Client: My target is a RelE/ParE family toxin from a type II toxin-antitoxin system of Roseobacteraceae. The site is a mostly helical surface with a strand alongside, and the binder is a 74-residue minibinder.

Target sequence: MKPKRVTPAADEALAAIFDYINADNPEAAARYYSTALDTFFGLPDGFVPHRASDSLPEVIRALPVPGFGGYTLRIAILDDAVYLITALRPGLTDKMKDDRTLPGWDEV

Starting binder: DDESEKDKLLKTHAKRILKKYLKKQGGASDEEAREKARELLEEIEKTGDVSDILRIANQAAINLVKKVEEKKKQ

This is the structural model for those sequences.
């Protein structure tokens, strides 16, 4: 069973999304943060989510955050570990693909 | 294990929230705020489940920010 690792950039992204939601809905912000971590750490061994984009390395996968429509996680499934690369708000997913901005990818 | 690593991340973020509040509240130095946030989190841990720590810490921070804002209104 591969270990699961959260990159520094993913940690920063989760905190930023927490702050974004917290401005209007503090209970949802706490629930988002906990749910995102539950989703990542609860990924079953050997499960391979959908590829994030045809323009990104195949190992980069996308996970929806349950209960938070349009919020997604980006993970990298590598030989040594599964990495949480970043977290994305709705609407930013398409911009991130276009800009090819995956800060956590540089950290693995 | 994964559950232990998740718990560490939850507690770390809870400390971040509390530290942010303490710096706003009293103008504490970064080091003073960090130490006080750790102490507050330890008290919260005594009374709750790790799964609730983030929610409780966030509510505590919001309530204290509201108190400061109410005092400023004069």
């Amino acid at each position: 069973m591969k270990p699961k690792r959260v990159t520094p950039a993913a940690d920063e992204a989760l905190a930023a999304i927490f702050d974004y939601i917290n401005a209007d809905n503090p209970e949802a912000a706490a629930r988002y943060y906990s749910t995102a971590l539950d989703t990542f750490f609860g990924l079953p061994d050997g499960f391979v989510p959908h590829r994030a984009s045809d323009s990104l390395p195949e190992v980069i996968r996308a996970l929806p955050v349950p209960g938070f429509g349009g919020y997604t996680l980006r993970i990298a499934i590598l030989d040594d570990a599964v990495y949480l690369i970043t977290a994305l708000r709705p609407g930013l997913t398409d911009k991130m693909k276009d800009d090819r901005t995956l800060p956590g990818w540089d950290e693995v | 294990d994964d559950e232990s690593e998740k718990d560490k991340l939850l507690k770390t973020h809870a400390k971040r929230i509390l530290k942010k509040y303490l710096k706003k509240q009293g103008g504490a130095s970064d080091e003073e705020a960090r130490e006080k946030a750790r102490e507050l989190l330890e008290e919260i841990e005594k009374t709750g489940d790790v799964s609730d720590i983030l929610r409780i810490a966030n509510q505590a921070a919001i309530n204290l920010v509201k108190k400061v804002e109410e005092k400023k209104k004069q």

How do they fit together?

Consultant: All structures and effects on binding here are computed estimates, untested by experiment. On binder helix 1, L9, L10, H13 and I17 cover a hydrophobic stretch that includes target V6, F18, Y33, L37 and F41. Around it, binder D2, K6, R16 and K20 form salt bridges with target K4, D38, D11 and D19, respectively. Helix 3 contributes L54, N58 and I62.

Client: The first step makes the binder substitutions E5->L and I17->E. What happens?

Consultant: Predicted affinity falls. Binder L5 lies against target F41 much as the glutamate does. Binder E17 still meets target F18, but brings a negative charge close to target D19, so repulsion is a likely cost.

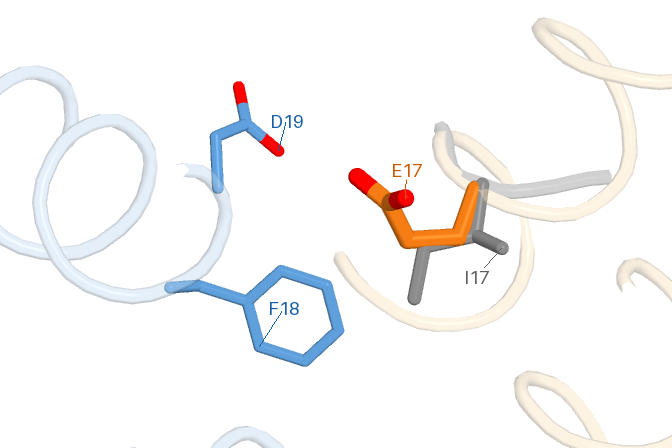
Binder I17->E beside target F18 and D19, with the old side chain gray, the new one orange and target residues blue. Throughout, dashed lines are the polar contacts of just the one model drawn; the description keeps to bonds found in a majority of the models.

Client: What about R16->Q, K20->I and N58->D?

Consultant: This scores far below the start. The variant has no reliable placement, so its contacts are unknown. It removes the positive partners of target D11 and D19 and turns the amide that bonds to target N22 into an acid, all plausibly poor matches for an acidic surface.

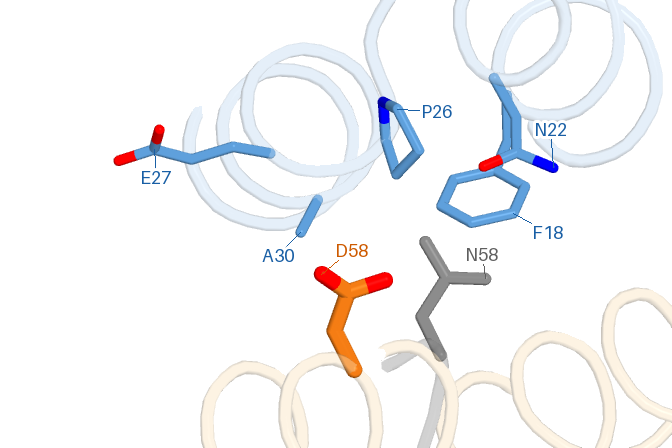
Binder N58->D with target F18, N22, P26, E27 and A30.

Client: And R55->I with N58->L, both on helix 3?

Consultant: The modelled interface deteriorates. Binder position 55 only grazes target A30 either way. Leucine at 58 rests on target F18 and A30, but its side chain cannot make asparagine's hydrogen bonds to target N22 and the P26 backbone, which probably matters more. Binder L10 also loses touch with target S34.

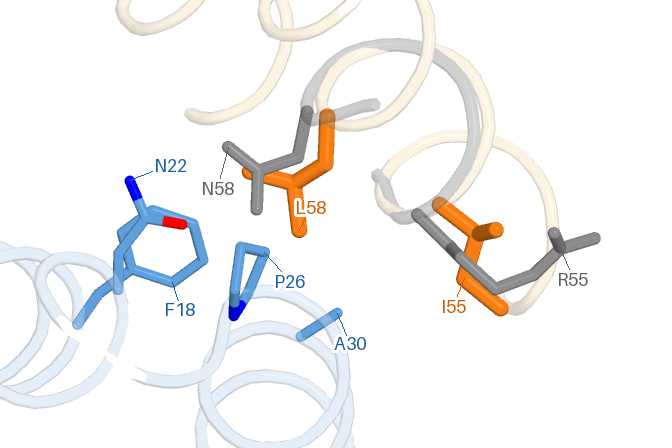
Binder N58->L and R55->I with target F18, N22, P26 and A30.

Client: How do E5->M and L9->P fare?

Consultant: They are computed to be strongly unfavorable, and no dependable complex emerges. Binder L9 normally nestles among target V6, L37 and F41. Proline offers less reach and disrupts helical hydrogen bonding, making it the likelier culprit.

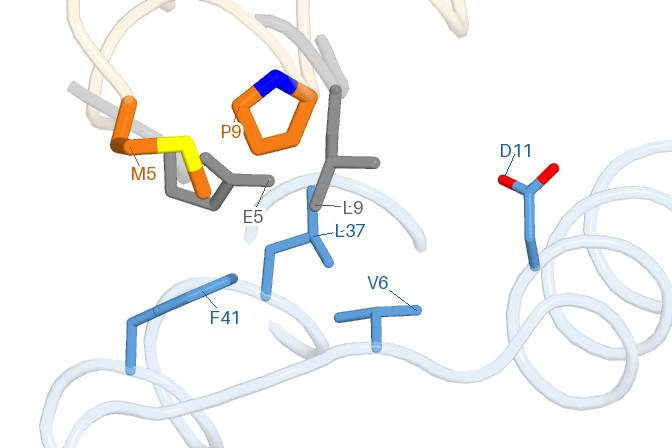
Binder L9->P and E5->M, laid onto the earlier pose, with target V6, D11, L37 and F41.

Client: The next step combines E5->K, R16->Y and I62->E.

Consultant: It scores below the start. Binder K5 keeps target F41 and adds a hydrogen bond to the target K4 backbone. However, Y16 gives up the salt bridge to target D11, and E62 leaves target P26, whose nonpolar ring suits isoleucine. Those losses seem to outweigh the gain.

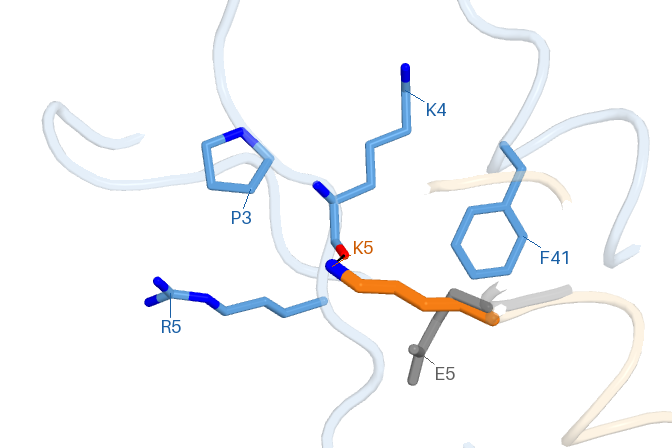
Binder E5->K with target P3, K4, R5 and F41.

Client: What do D2->N, R16->L and L54->Y do?

Consultant: Predicted affinity falls sharply, leaving the binding geometry uncertain. The charges that pair with target K4 and D11 are gone, and tyrosine may be too bulky where leucine fits against target A30 and Y33. These effects cannot be separated.

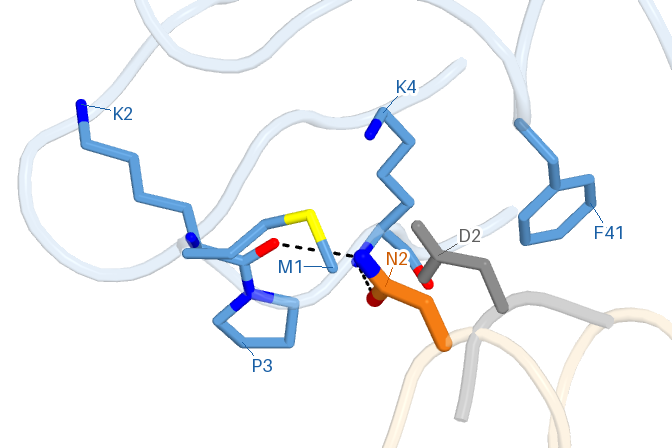
Binder D2->N with target M1, K2, P3, K4 and F41.

Client: How about L9->M, L10->F and R16->K?

Consultant: Together they are computed to be unfavorable. Binder M9 and F10 keep the leucines' partners, while K16 only brushes target D11. Lysine retains the charge but is shorter than arginine, which may explain the missing salt bridge.

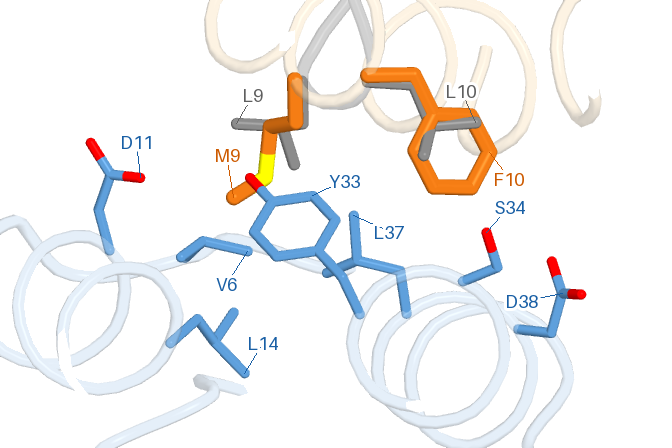
Binder L9->M and L10->F with target residues including V6, Y33, S34 and L37.

Client: And L10->W, N58->I and I62->T?

Consultant: The modelled interface deteriorates badly. Binder W10 and T62 retain their neighbors, but I58 cannot hydrogen-bond to target N22 or the P26 backbone. Binder K6 and L54 also lose packing against target D38 and A30, respectively, although L9 gains a backbone hydrogen bond to target Y33. Again, a hydrophobic side chain appears to be a poor replacement for binder N58.

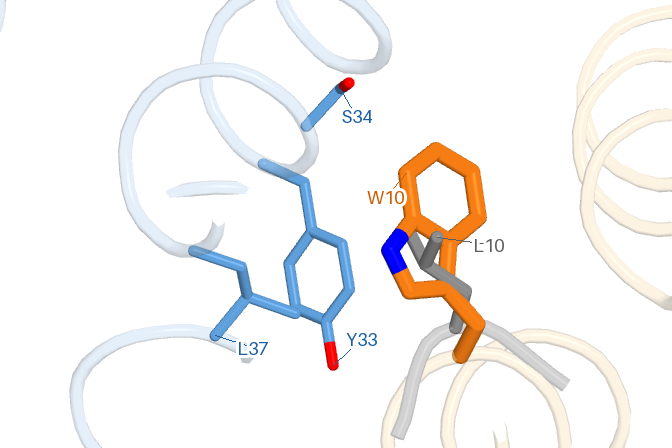
Binder L10->W with target Y33, S34 and L37.

Client: What comes of H13->N with A60->V?

Consultant: Predicted affinity rises, and this becomes the best design so far, with both substitutions carried forward. The smaller binder N13 keeps target Y33 but releases A15 and F18. Binder L9 gains a backbone hydrogen bond to target Y33, and binder R16 switches from target D11 to D19. Helix 1 may settle more comfortably, though V60, on helix 3 without a lasting target contact, could help indirectly.

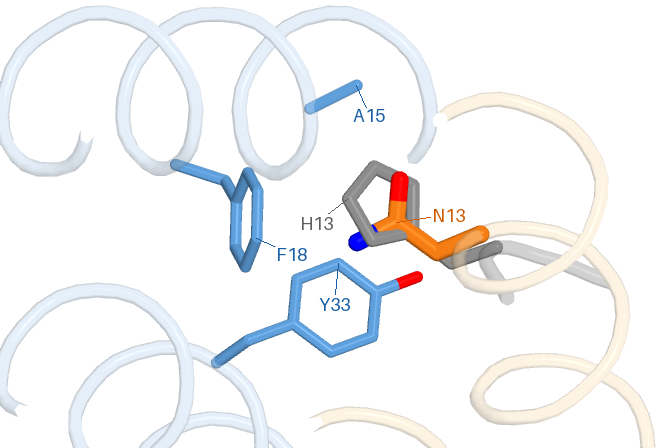
Binder H13->N with target A15, F18 and Y33.

Client: On that design, what about K6->V, L9->Y and L10->V?

Consultant: The variant scores far below it. Binder V6 cannot form the salt bridge to target D38, and the shorter V10 keeps target Y33 but loses S34 and L37. The bridge from binder D2 to target K4 goes too. Binder Y9 preserves leucine's contacts, so the visible damage lies elsewhere.

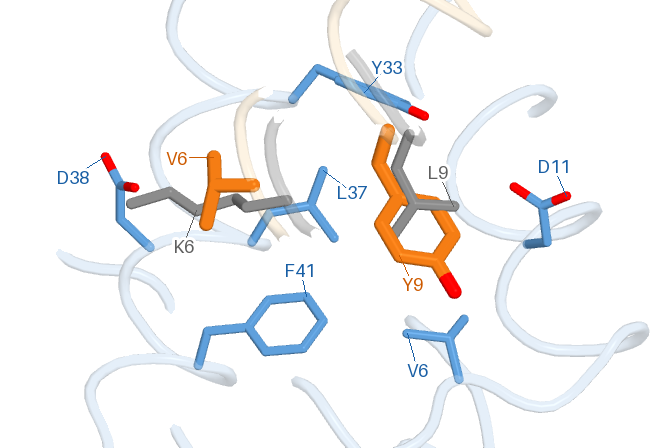
Binder L9->Y and K6->V with target V6, D11, Y33, L37, D38 and F41.

Client: Next are E5->M, L9->K and N13->L.

Consultant: Predicted affinity falls steeply. With no trustworthy pose, I can only infer a cause: lysine at binder position 9 would put a charge among hydrophobic target V6, L37 and F41. Replacing binder N13 beside target Y33 may add to the cost.

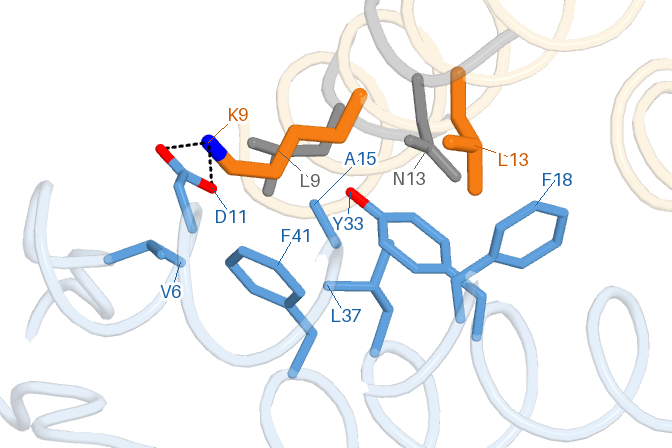
Binder L9->K and N13->L with target residues including V6, F18, Y33, L37 and F41.

Client: What is the effect of T47->E, E69->L and K71->A?

Consultant: The step is computed to be unfavorable. These positions, on binder helices 2 and 3, make no persistent contact with the target before or after, so the contacts do not explain it.

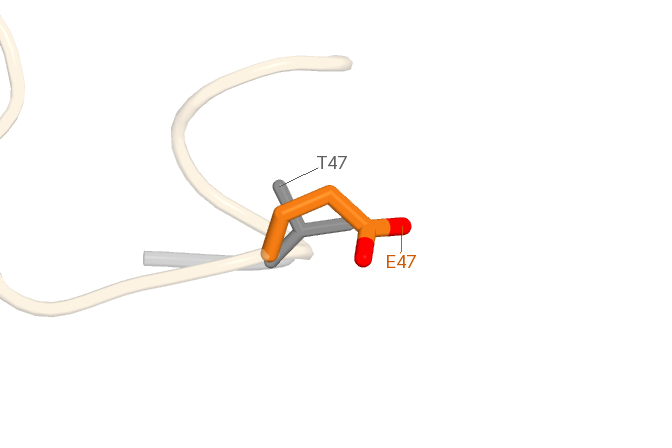
Binder T47->E, with no target residue near enough to draw.

Client: And L9->V with L54->M?

Consultant: The modelled interface deteriorates. Binder V9 loses target F41 and the backbone hydrogen bond to Y33, while M54 loses target A30. Packing against target D38 and S34 also thins. New hydrogen bonds, from binder D2 to the target K4 backbone and binder Y21 to target N22, apparently do not compensate. Valine may simply be too short here.

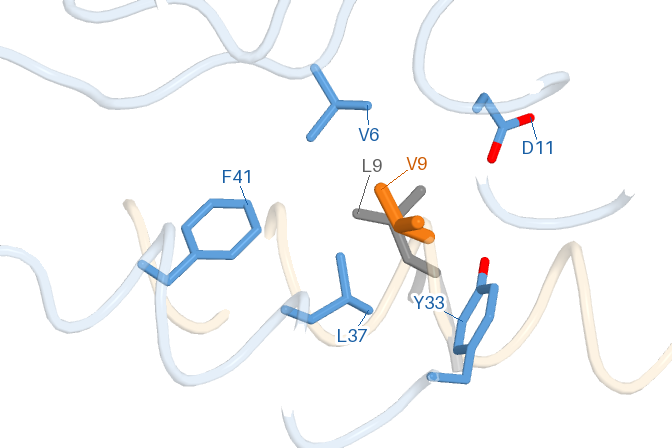
Binder L9->V with target V6, D11, Y33, L37 and F41.

Client: What if D2->N accompanies N13->H?

Consultant: Predicted affinity is essentially unchanged, and neither substitution is kept. Binder N2 trades the salt bridge with target K4 for a hydrogen bond to its backbone. Histidine restores the starting arrangement: it touches target A15 and F18, binder R16 returns to target D11, and the backbone bond to target Y33 disappears. The tie cautions against crediting N13 alone for the earlier gain.

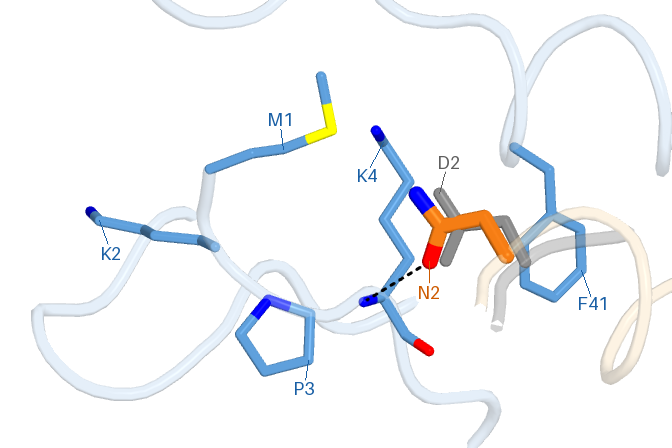
Binder D2->N beside target M1, K2, P3, K4 and F41.

Client: How does the step with L9->V, L10->S and K20->D turn out?

Consultant: It scores far below the best design so far and yields no convincing complex. Shrinking both leucines probably uncovers the hydrophobic surface around target L37, while binder D20 would face target D19 with a like charge.

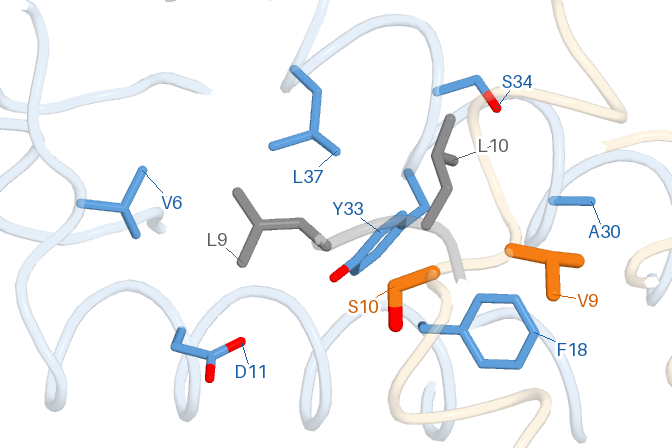
Binder L9->V and L10->S, laid onto the earlier pose, with target residues including V6, Y33, S34 and L37.

Client: What about L9->Y, T12->K and L22->I?

Consultant: Predicted affinity rises substantially, and all three are carried forward in the best design so far. Binder Y9 retains target V6, L37 and F41 and the backbone bond to Y33, and now reaches target D11. Binder K12 forms a salt bridge with that same aspartate, where threonine has no stable contact. Binder I22, like the leucine, stays off the target. Engaging target D11, left free when binder R16 switches to D19, plausibly explains the gain, but no substitution is isolated. The earlier loss with Y9 probably reflects its companions.

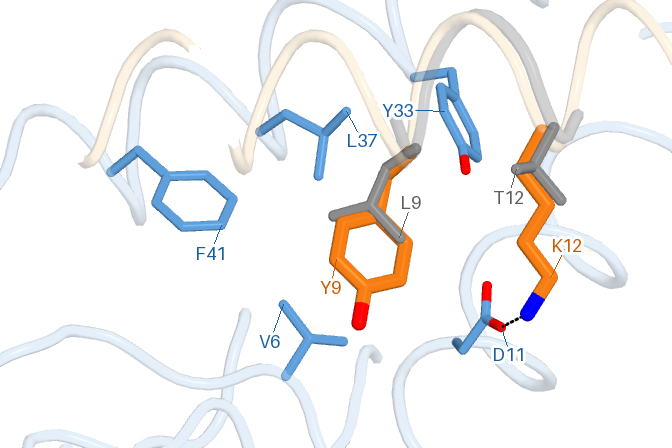
Binder L9->Y and T12->K with target V6, D11, Y33, L37 and F41.

Client: From there, what do K6->V and L10->I give?

Consultant: The modelled interface deteriorates markedly. Binder V6 keeps its packing but again forfeits the salt bridge to target D38. I10 only skims target Y33, S34 and L37, suggesting that a side chain branched near the backbone fits poorly. Binder D2 also lets go of its bridge to target K4 and its contact with F41.

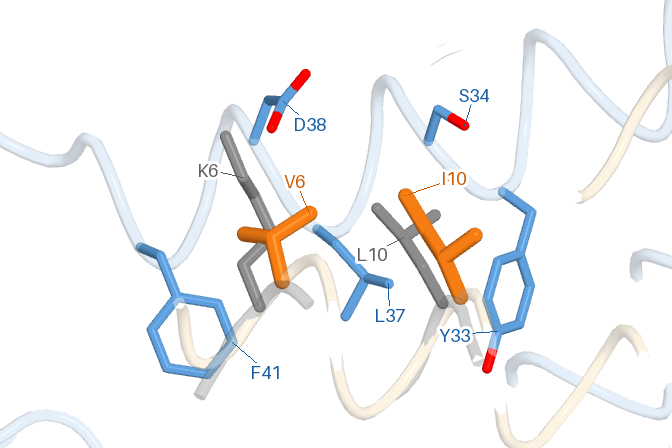
Binder K6->V and L10->I with target Y33, S34, L37, D38 and F41.

Client: And A28->V with I56->V?

Consultant: They score about level with the best design so far, which stays as it is. Binder position 28 is in a loop and 56 is on helix 3. Neither engages the target consistently with either side chain, which fits a neutral result.

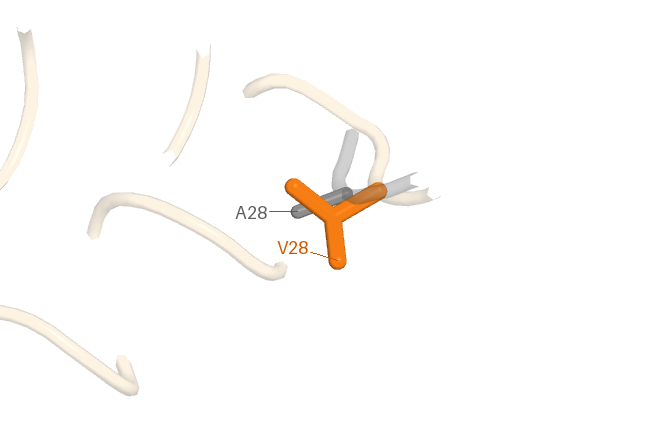
Binder A28->V, with no target residue close enough to show.

Client: What happens with K6->N and I17->F?

Consultant: The pair is computed to be very unfavorable, and the binder's placement becomes unreliable. Asparagine lacks the charge that pairs with target D38, and phenylalanine may crowd target F18. Either or both could be responsible.

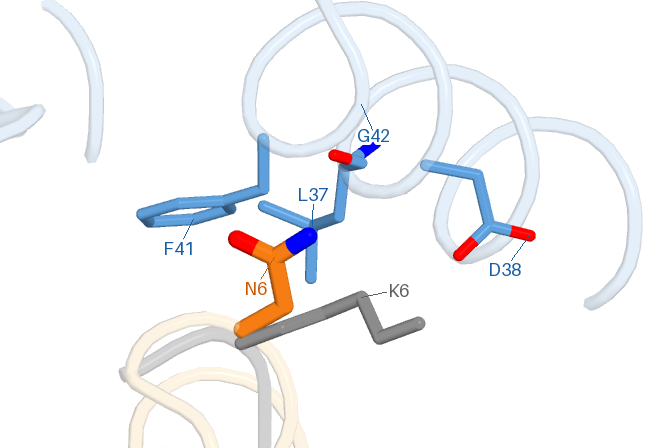
Binder K6->N, laid onto the earlier pose, with target L37, D38, F41 and G42.

Client: Which design is best overall?

Consultant: The one carrying L9->Y, T12->K, H13->N, L22->I and A60->V. It scores far above the start, and its interface is predicted with confidence.

Final binder: DDESEKDKYLKKNAKRILKKYIKKQGGASDEEAREKARELLEEIEKTGDVSDILRIANQVAINLVKKVEEKKKQ

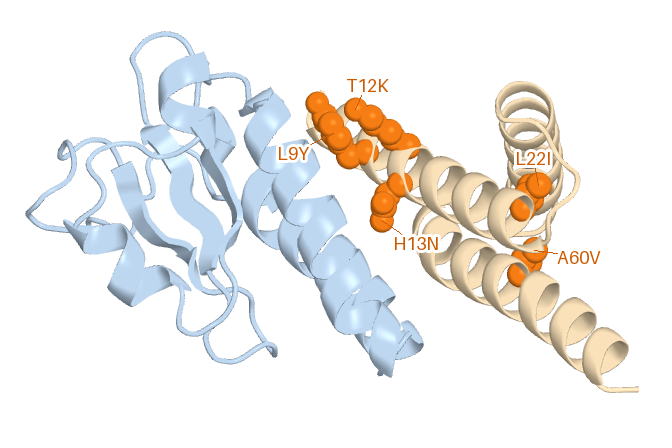
The whole final complex, with the target pale blue, the binder pale orange and side chains that differ from the start as orange spheres.

Client: So what does this target want from a binder?

Consultant: The predictions favor a helix with a hydrophobic face bordered by positive charges. Binder position 9 suits a large uncharged side chain spanning target V6, L37 and F41, with tyrosine also reaching D11. Leucine at 10 covers target Y33, S34 and L37, and isoleucine at 17 meets target F18. Around them, binder K6 pairs with target D38, K12 with target D11, and R16 and K20 with target D19. Binder positions 2 and 13 appear more tolerant.

On helix 3, they favor asparagine at 58 for hydrogen bonds to target N22 and the P26 backbone, flanked by nonpolar binder L54 and I62.

Because the substitutions come in groups, the cautions are inferences. The predictions argue against proline, valine or lysine at binder position 9, small or beta-branched residues at 10, and hydrophobic or acidic residues at 58. They also disfavor removing the positive charge at 6 or 16, and placing acids at 17 or 20, near target D19.